Target, a Fur family ferric uptake transcriptional regulator from Yimella: MQSQPATQVDAAVAAVRAQGERITTARRAVLEALADRPHLDADAVAGRVGERHPGVHRATIYRCLQSLVDLGVIAHTHVPDSATIYHLAVSGHSHSHLQCAGCQRMFDVPVAWLAELSARADRELGFTLDAGHAALLGRCADCREPGPPSGRAVNERPGYGPATNS

Starting design, an 85-residue minibinder: MSRRKKYFKINIIMKEPDLKILNRAERILFFHFKKEGPRSLLKLDGVVLFFKNNPEARERLEKEVEEILKENFPGYEFEVWSYAN

Here is the predicted structure of the unmutated complex.
Amino acid sequence: MQSQPATQVDAAVAAVRAQGERITTARRAVLEALADRPHLDADAVAGRVGERHPGVHRATIYRCLQSLVDLGVIAHTHVPDSATIYHLAVSGHSHSHLQCAGCQRMFDVPVAWLAELSARADRELGFTLDAGHAALLGRCADCREPGPPSGRAVNERPGYGPATNS
Amino acid sequence: MSRRKKYFKINIIMKEPDLKILNRAERILFFHFKKEGPRSLLKLDGVVLFFKNNPEARERLEKEVEEILKENFPGYEFEVWSYAN
């Protein structure tokens, strides 16, 4: 997964050039930072770039991240109520997210786990599921309630999928 | 205390990722630090813990994470690091 950072940088650089774009000092520095350490937010990328390239301003780094996302060379993950984290598109296998509605823990899973759902969505509905950006709500083992919700104590909230408190 | 960020991050990377081990590590760490209230994210190659931004606690919590992983997973290698500045 992260066995060859220099190879990942070379692949990302090639992807930028394939889009007709030039490799600037800022772009290379951002790609190097993400190859070295995945799952960085924008401020962490800026900090690491600034350590190695003091002449690159933070505003330039933020614009560079947005540009590289737009080019598809890097990807990002939104973490609710937290900062967006980034990774190289070539280094990260696509993944989906499971989120616990009870404790808000998030779990990445390979998109292959959604392969049958994707195939069914396409076949039955003509719908193209973007599994690499999918987030599925549920409850982890530590937040599952004993037995199903019922009308005994608390009314259910229909229309919000399987999570009972959404 | 930082006025711009609610959290700092401690990253745990497993050199040879094993999702079952990472899930166990994430669970142990999440519940160990429940009082501090971190958010946690299980990644395919590691765990990210989001703690309240408190510069004085960052190094202590990073060391505690290292100690917990060493005690509970002695046959596995993890790289633990955090970022500030």

The site centres on a target strand that includes Arg105, Met106, Phe107 and Asp108, to which the binder's second strand pairs through backbone hydrogen bonds. The binder's first helix reaches target Arg105 and Asp142, while its other strands face target residues around His39 and Val79. All structures and binding outcomes here are computed, not measured. Each trial modifies the incumbent, the best design so far.

Trial 1 is Y7R/R27K/F50M. Binder Tyr7 grazes target Asp81 and Ser82, Arg27 forms a salt bridge with target Asp142, and Phe50 rests against target Val79 and Ser82. With these swaps, predicted binding appears essentially unaffected, and the incumbent stays. Arg7 hydrogen-bonds to the Asp81 backbone, Lys27 keeps the bridge and Met50 still reaches Val79, which may explain the tolerance.

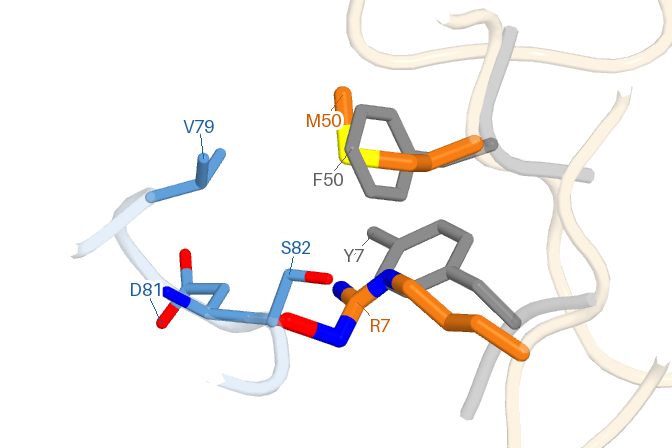
F50M and Y7R near target Val79, Asp81 and Ser82, with old side chains gray, new ones orange and target residues blue. The close-ups each come from a single predicted structure, whose polar contacts are dashed; the description keeps to bonds found in a majority of the models.

Trial 2, N72K, replaces a residue in the binder's second helix that has no steady target contact. Compared with the incumbent, it produces looser predicted binding and is dropped. The complex cannot be modelled reliably, and the contacts offer no explanation.

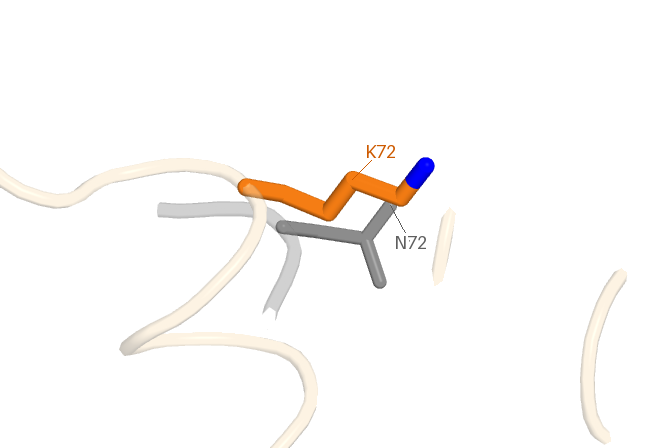
N72K, with no target residue near enough to draw.

Trial 3 is K43P, in the loop after the binder's second strand, where Lys43 touches target His39 and forms a salt bridge with target Asp108. Think of it as a predicted upgrade, which becomes the incumbent. Pro43 keeps only the His39 contact, but binder Asn11 gains a hydrogen bond to the His39 backbone and binder Arg39 now meets target Asp81. Proline may stiffen the loop enough to outweigh the lost bridge.

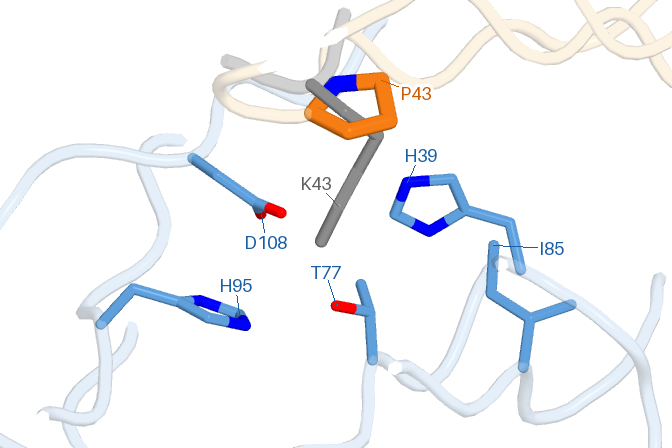
K43P with target His39, His95 and Asp108.

Trial 4 is S2Q/R27N/K52W. Binder Ser2 has no steady contact, Arg27 pairs with target Asp142, and Lys52 brushes target Asp81. For this variant, predicted affinity falls sharply, and it is discarded. No dependable binding mode emerges. Losing the charge at position 27 is a plausible cause, though the swaps cannot be separated.

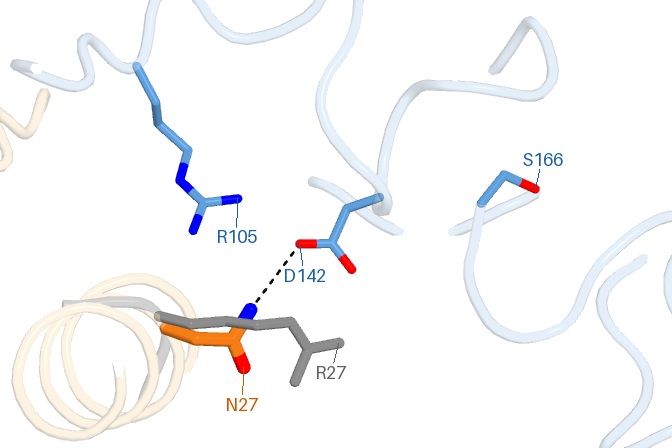
R27N with target Arg105 and Asp142.

Trial 5 modifies the binder's first helix through F31R, where Phe31 lies against target Asp142. Predicted affinity falls steeply, so Phe31 stays. Arg31 finds no steady partner, while binder Arg27 loses its packing against Asp142 and sits close to target Arg105. In this design, the lost packing and crowded positive charges may account for the drop.

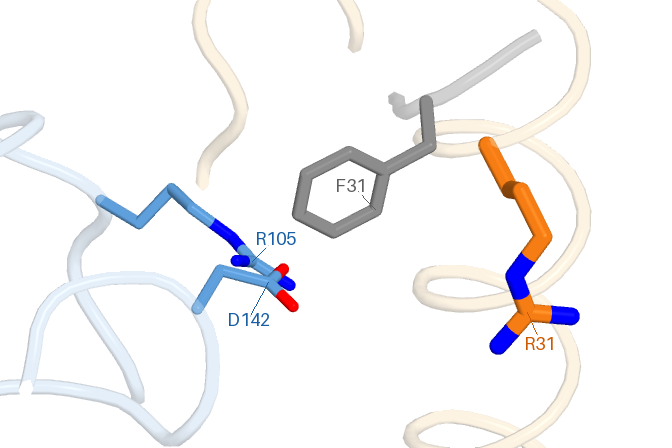
F31R with target Arg105 and Asp142.

Trial 6 is N11K/R27Y/F50H. Binder Asn11 bonds to the backbone of target His39, Arg27 bridges to target Asp142, and Phe50 covers target Val79, Ser82 and Ile85. In the presence of these swaps, predicted binding appears greatly diminished, and they are rejected. The model cannot place the binder with confidence. A lost salt bridge and a more polar ring on a largely hydrophobic patch could both contribute.

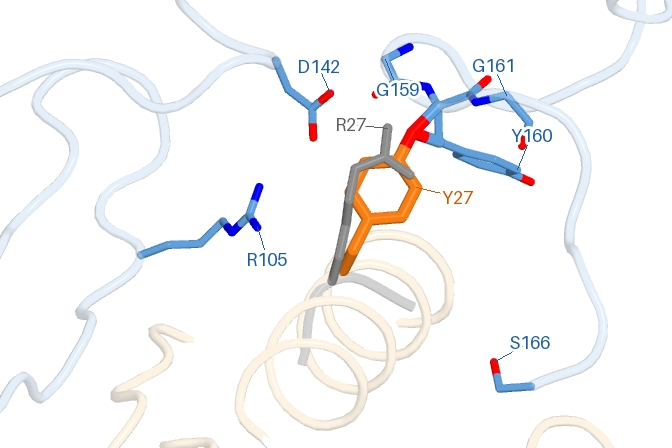
R27Y with target Arg105, Asp142 and Tyr160.

Trial 7 changes three loop residues, P43E/K52P/G75D. Binder Pro43 touches target His39, Lys52 skims target Asp81, and Gly75 has no steady partner. Against the incumbent, the set gives looser predicted binding and is not kept. Glu43 hydrogen-bonds to His39 but brings negative charge close to target Asp108, and binder Asn11 loses its bond to His39. Pro52 and Asp75 make no lasting contact. Repulsion and a more flexible loop at position 43 are possible causes.

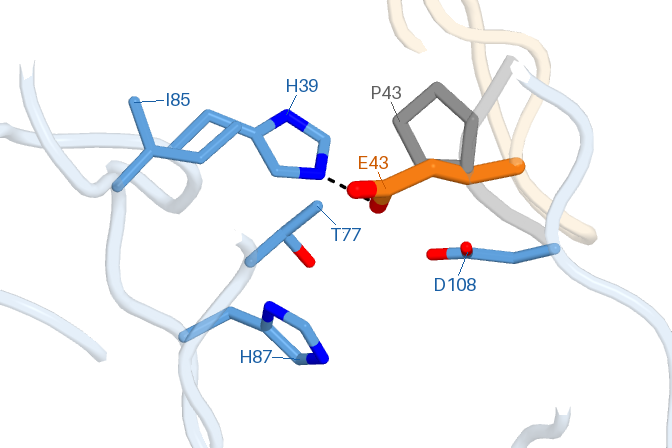
P43E with target His39 and Asp108.

Trial 8 is N23H/S40A/L41Y. In the binder's first helix, Asn23 grazes target Phe107. In the pairing strand, Ser40 bonds backbone to backbone with target Met106, and Leu41 contacts target Thr77, Ile85 and Met106. The combination is a predicted upgrade and becomes the incumbent. His23 settles against Phe107 and Ala40 preserves the pairing, while Tyr41 spans Thr77, Val79 and Met106 and hydrogen-bonds to Asp108. Tyrosine seems suited to a hydrophobic patch with an acidic rim, although no swap can be credited alone.

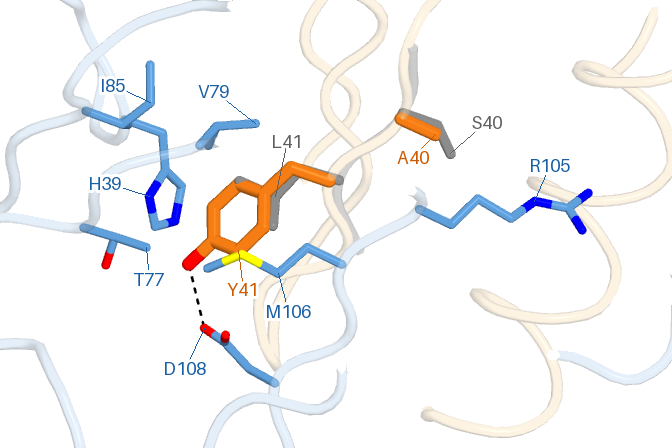
L41Y and S40A with target Thr77, Val79, Met106 and Asp108.

Trial 9 is E26K/F30H/N85D. Binder Glu26 forms a salt bridge with target Arg105, Phe30 leans on the same arginine, and Asn85 touches target Asp43. Predicted affinity for the target falls far below the incumbent's, and the variant is dropped. Its placement is too uncertain to assign contacts, but Lys26 and Asp85 would each face a like charge.

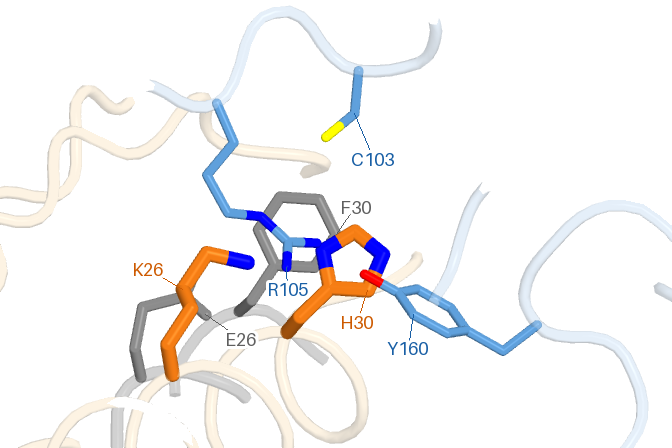
E26K and F30H with target Cys103, Arg105 and Tyr160.

Trial 10 applies F31R to the present incumbent, in which binder Phe31 has no steady target contact. Predicted affinity holds about steady, and the swap is not adopted. Arg31 also lacks a partner. The contrast with trial 5 suggests that replacing Phe31 is costly only when its ring is engaged.

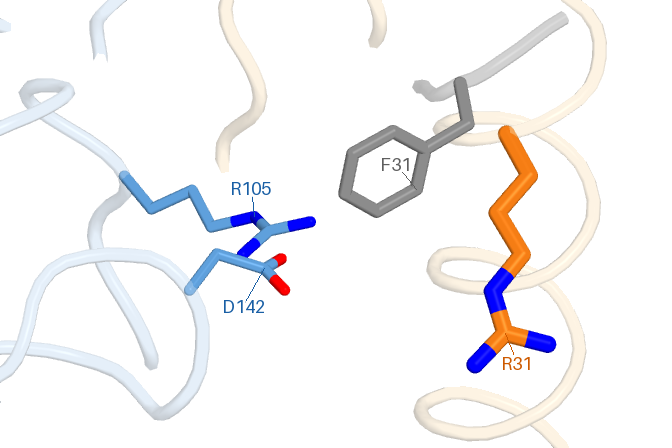
F31R in this later design, with target Arg105 and Asp142.

Trial 11, R27M, replaces the binder arginine that bridges to target Asp142. With this swap, predicted binding appears diminished, so Arg27 remains. Met27 makes no steady contact, and binder Phe30 loses touch with target Arg105. Because methionine is long but neutral, and lysine was tolerated in trial 1, positive charge is probably what matters here.

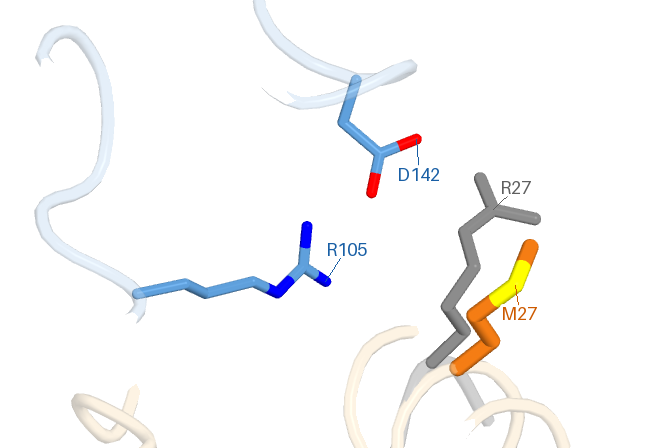
R27M with target Arg105 and Asp142.

Trial 12 is R39N/A40V/L42Y, all in the pairing strand. Binder Arg39 bonds to the backbone of target Pro80, bridges to Asp81 and touches Gln104. Binder Ala40 and Leu42 pair with the target strand, Leu42 also contacting target Phe107. The variant produces much looser predicted binding than the incumbent and is rejected. The pairing survives, Val40 touches target Arg105, and Asn39 bonds to Pro80 and Ser82 but gives up the salt bridge. Binder Asn11 and Tyr83 lose bonds to the target backbone, so the bulkier strand may shift the sheet.

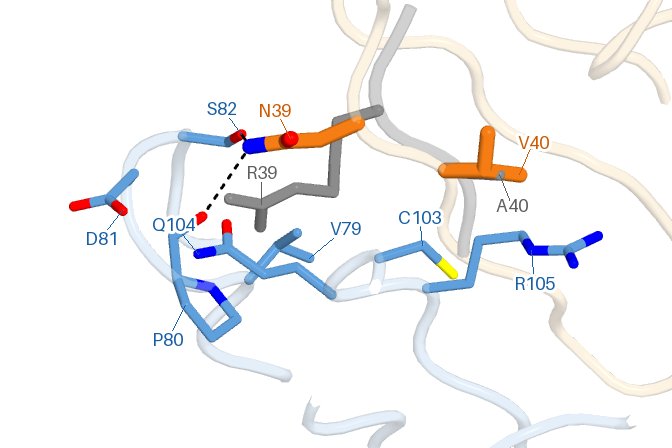
R39N and A40V with target Pro80, Asp81, Ser82 and Arg105.

Trial 13 is Y41F/F50M/Y83E. Binder Tyr41 hydrogen-bonds to target Asp108, and Phe50 covers target Val79, Ser82 and Ile85. Binder Tyr83 lies on target Leu40 and Ala44 and bonds to the Asp41 backbone. This is a large predicted downgrade and is not kept. Phe41 loses the hydrogen bond, Met50 reaches only Val79, and Glu83 trades Leu40 and Asp41 for a salt bridge with target Arg48. Since Met50 was tolerated earlier, the two lost tyrosines are likelier causes.

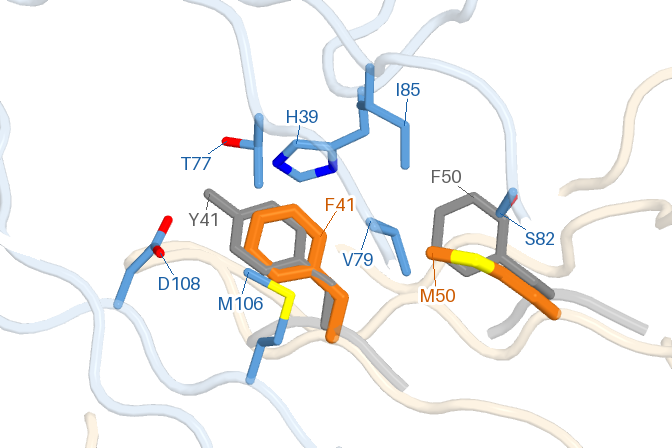
Y41F and F50M with target Val79, Ile85, Met106 and Asp108.

Trial 14 is S2K/A25V/L42Q. Binder Ser2 and Ala25 have no steady contacts, while Leu42 pairs with target Met106 and Asp108 and touches Phe107. Predicted affinity rises, making this variant the incumbent. Gln42 retains leucine's contacts, and Lys2 and Val25 add none. Elsewhere, binder Glu26, Leu44 and Tyr83 gain packing with target Phe107, His93 and Asp41, respectively. The benefit seems indirect, and its source is unclear.

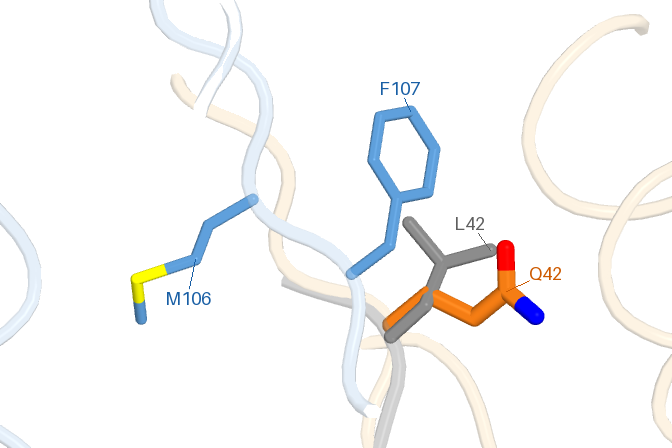
L42Q with target Met106 and Phe107.

Trial 15 modifies the binder through Y41F/Q42I/F50N. Its Tyr41 bonds to target Asp108, Gln42 pairs with the target strand beside Phe107, and Phe50 covers target Val79, Ser82 and Ile85. Predicted affinity falls sharply, and the incumbent stands. Phe41 keeps its packing without the hydrogen bond, and small, polar Asn50 only grazes target Asp81 and Ser82. Ile42 preserves the pairing, but binder His23 and Glu26 lose Phe107. Any of these losses could contribute.

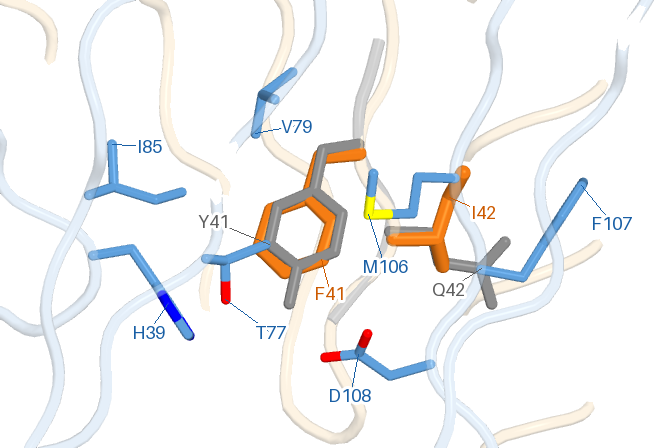
Y41F and Q42I with target Met106, Phe107 and Asp108.

Trial 16 is K9Y/N11H/E79D. Binder Lys9 bridges to target Asp41, Asn11 bonds to the backbone of target Pro38 and His39, and Glu79 has no steady partner. Predicted binding appears largely unaffected, so the incumbent is retained. Tyr9 hydrogen-bonds to Asp41, His11 keeps both backbone bonds, and Asp79 makes no lasting contact. Binder Tyr83 loses its hold on Asp41, so gains and losses may cancel.

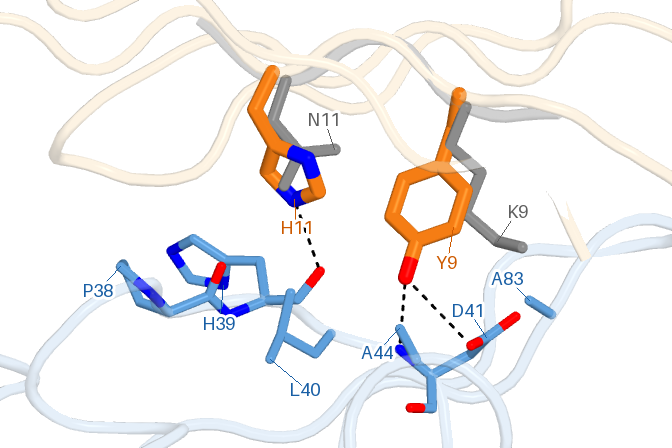
K9Y and N11H with target Pro38, His39 and Asp41.

The best design is that of trial 14, carrying S2K/N23H/A25V/S40A/L41Y/L42Q/K43P. It has a confidently modelled interface and is predicted to bind far better than the starting design.

Final design: MKRRKKYFKINIIMKEPDLKILHRVERILFFHFKKEGPRAYQPLDGVVLFFKNNPEARERLEKEVEEILKENFPGYEFEVWSYAN

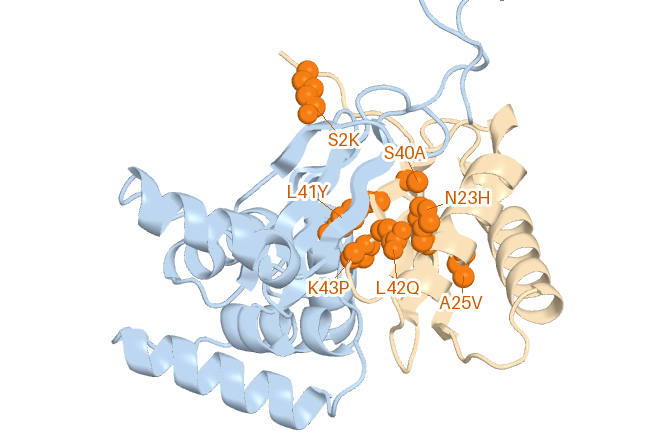
The final complex, with the target pale blue, the binder pale orange and side chains that differ from the start as orange spheres.

For this target, the predictions favor a binder strand at positions 40 to 42 paired with target Met106 and Asp108, followed by proline at 43. They favor tyrosine at 41, covering the hydrophobic patch and bonding to Asp108, although that residue was never changed alone. On the binder's helix, they favor a positive side chain at 27 for target Asp142 and, less certainly, an acid at 26 for target Arg105 and histidine at 23 for target Phe107. Grouped swaps also point to a large hydrophobic residue at binder position 50, arginine at 39, tyrosine at 83 and hydrogen-bonding side chains at 9 and 11. The predictions disfavor neutral residues at 27, polar ones at 50, like charges facing target Arg105 or Asp108, and removing Phe31 while it touches the target. Lysine at 72 is disfavored too, even though the asparagine it replaces has no steady target contact.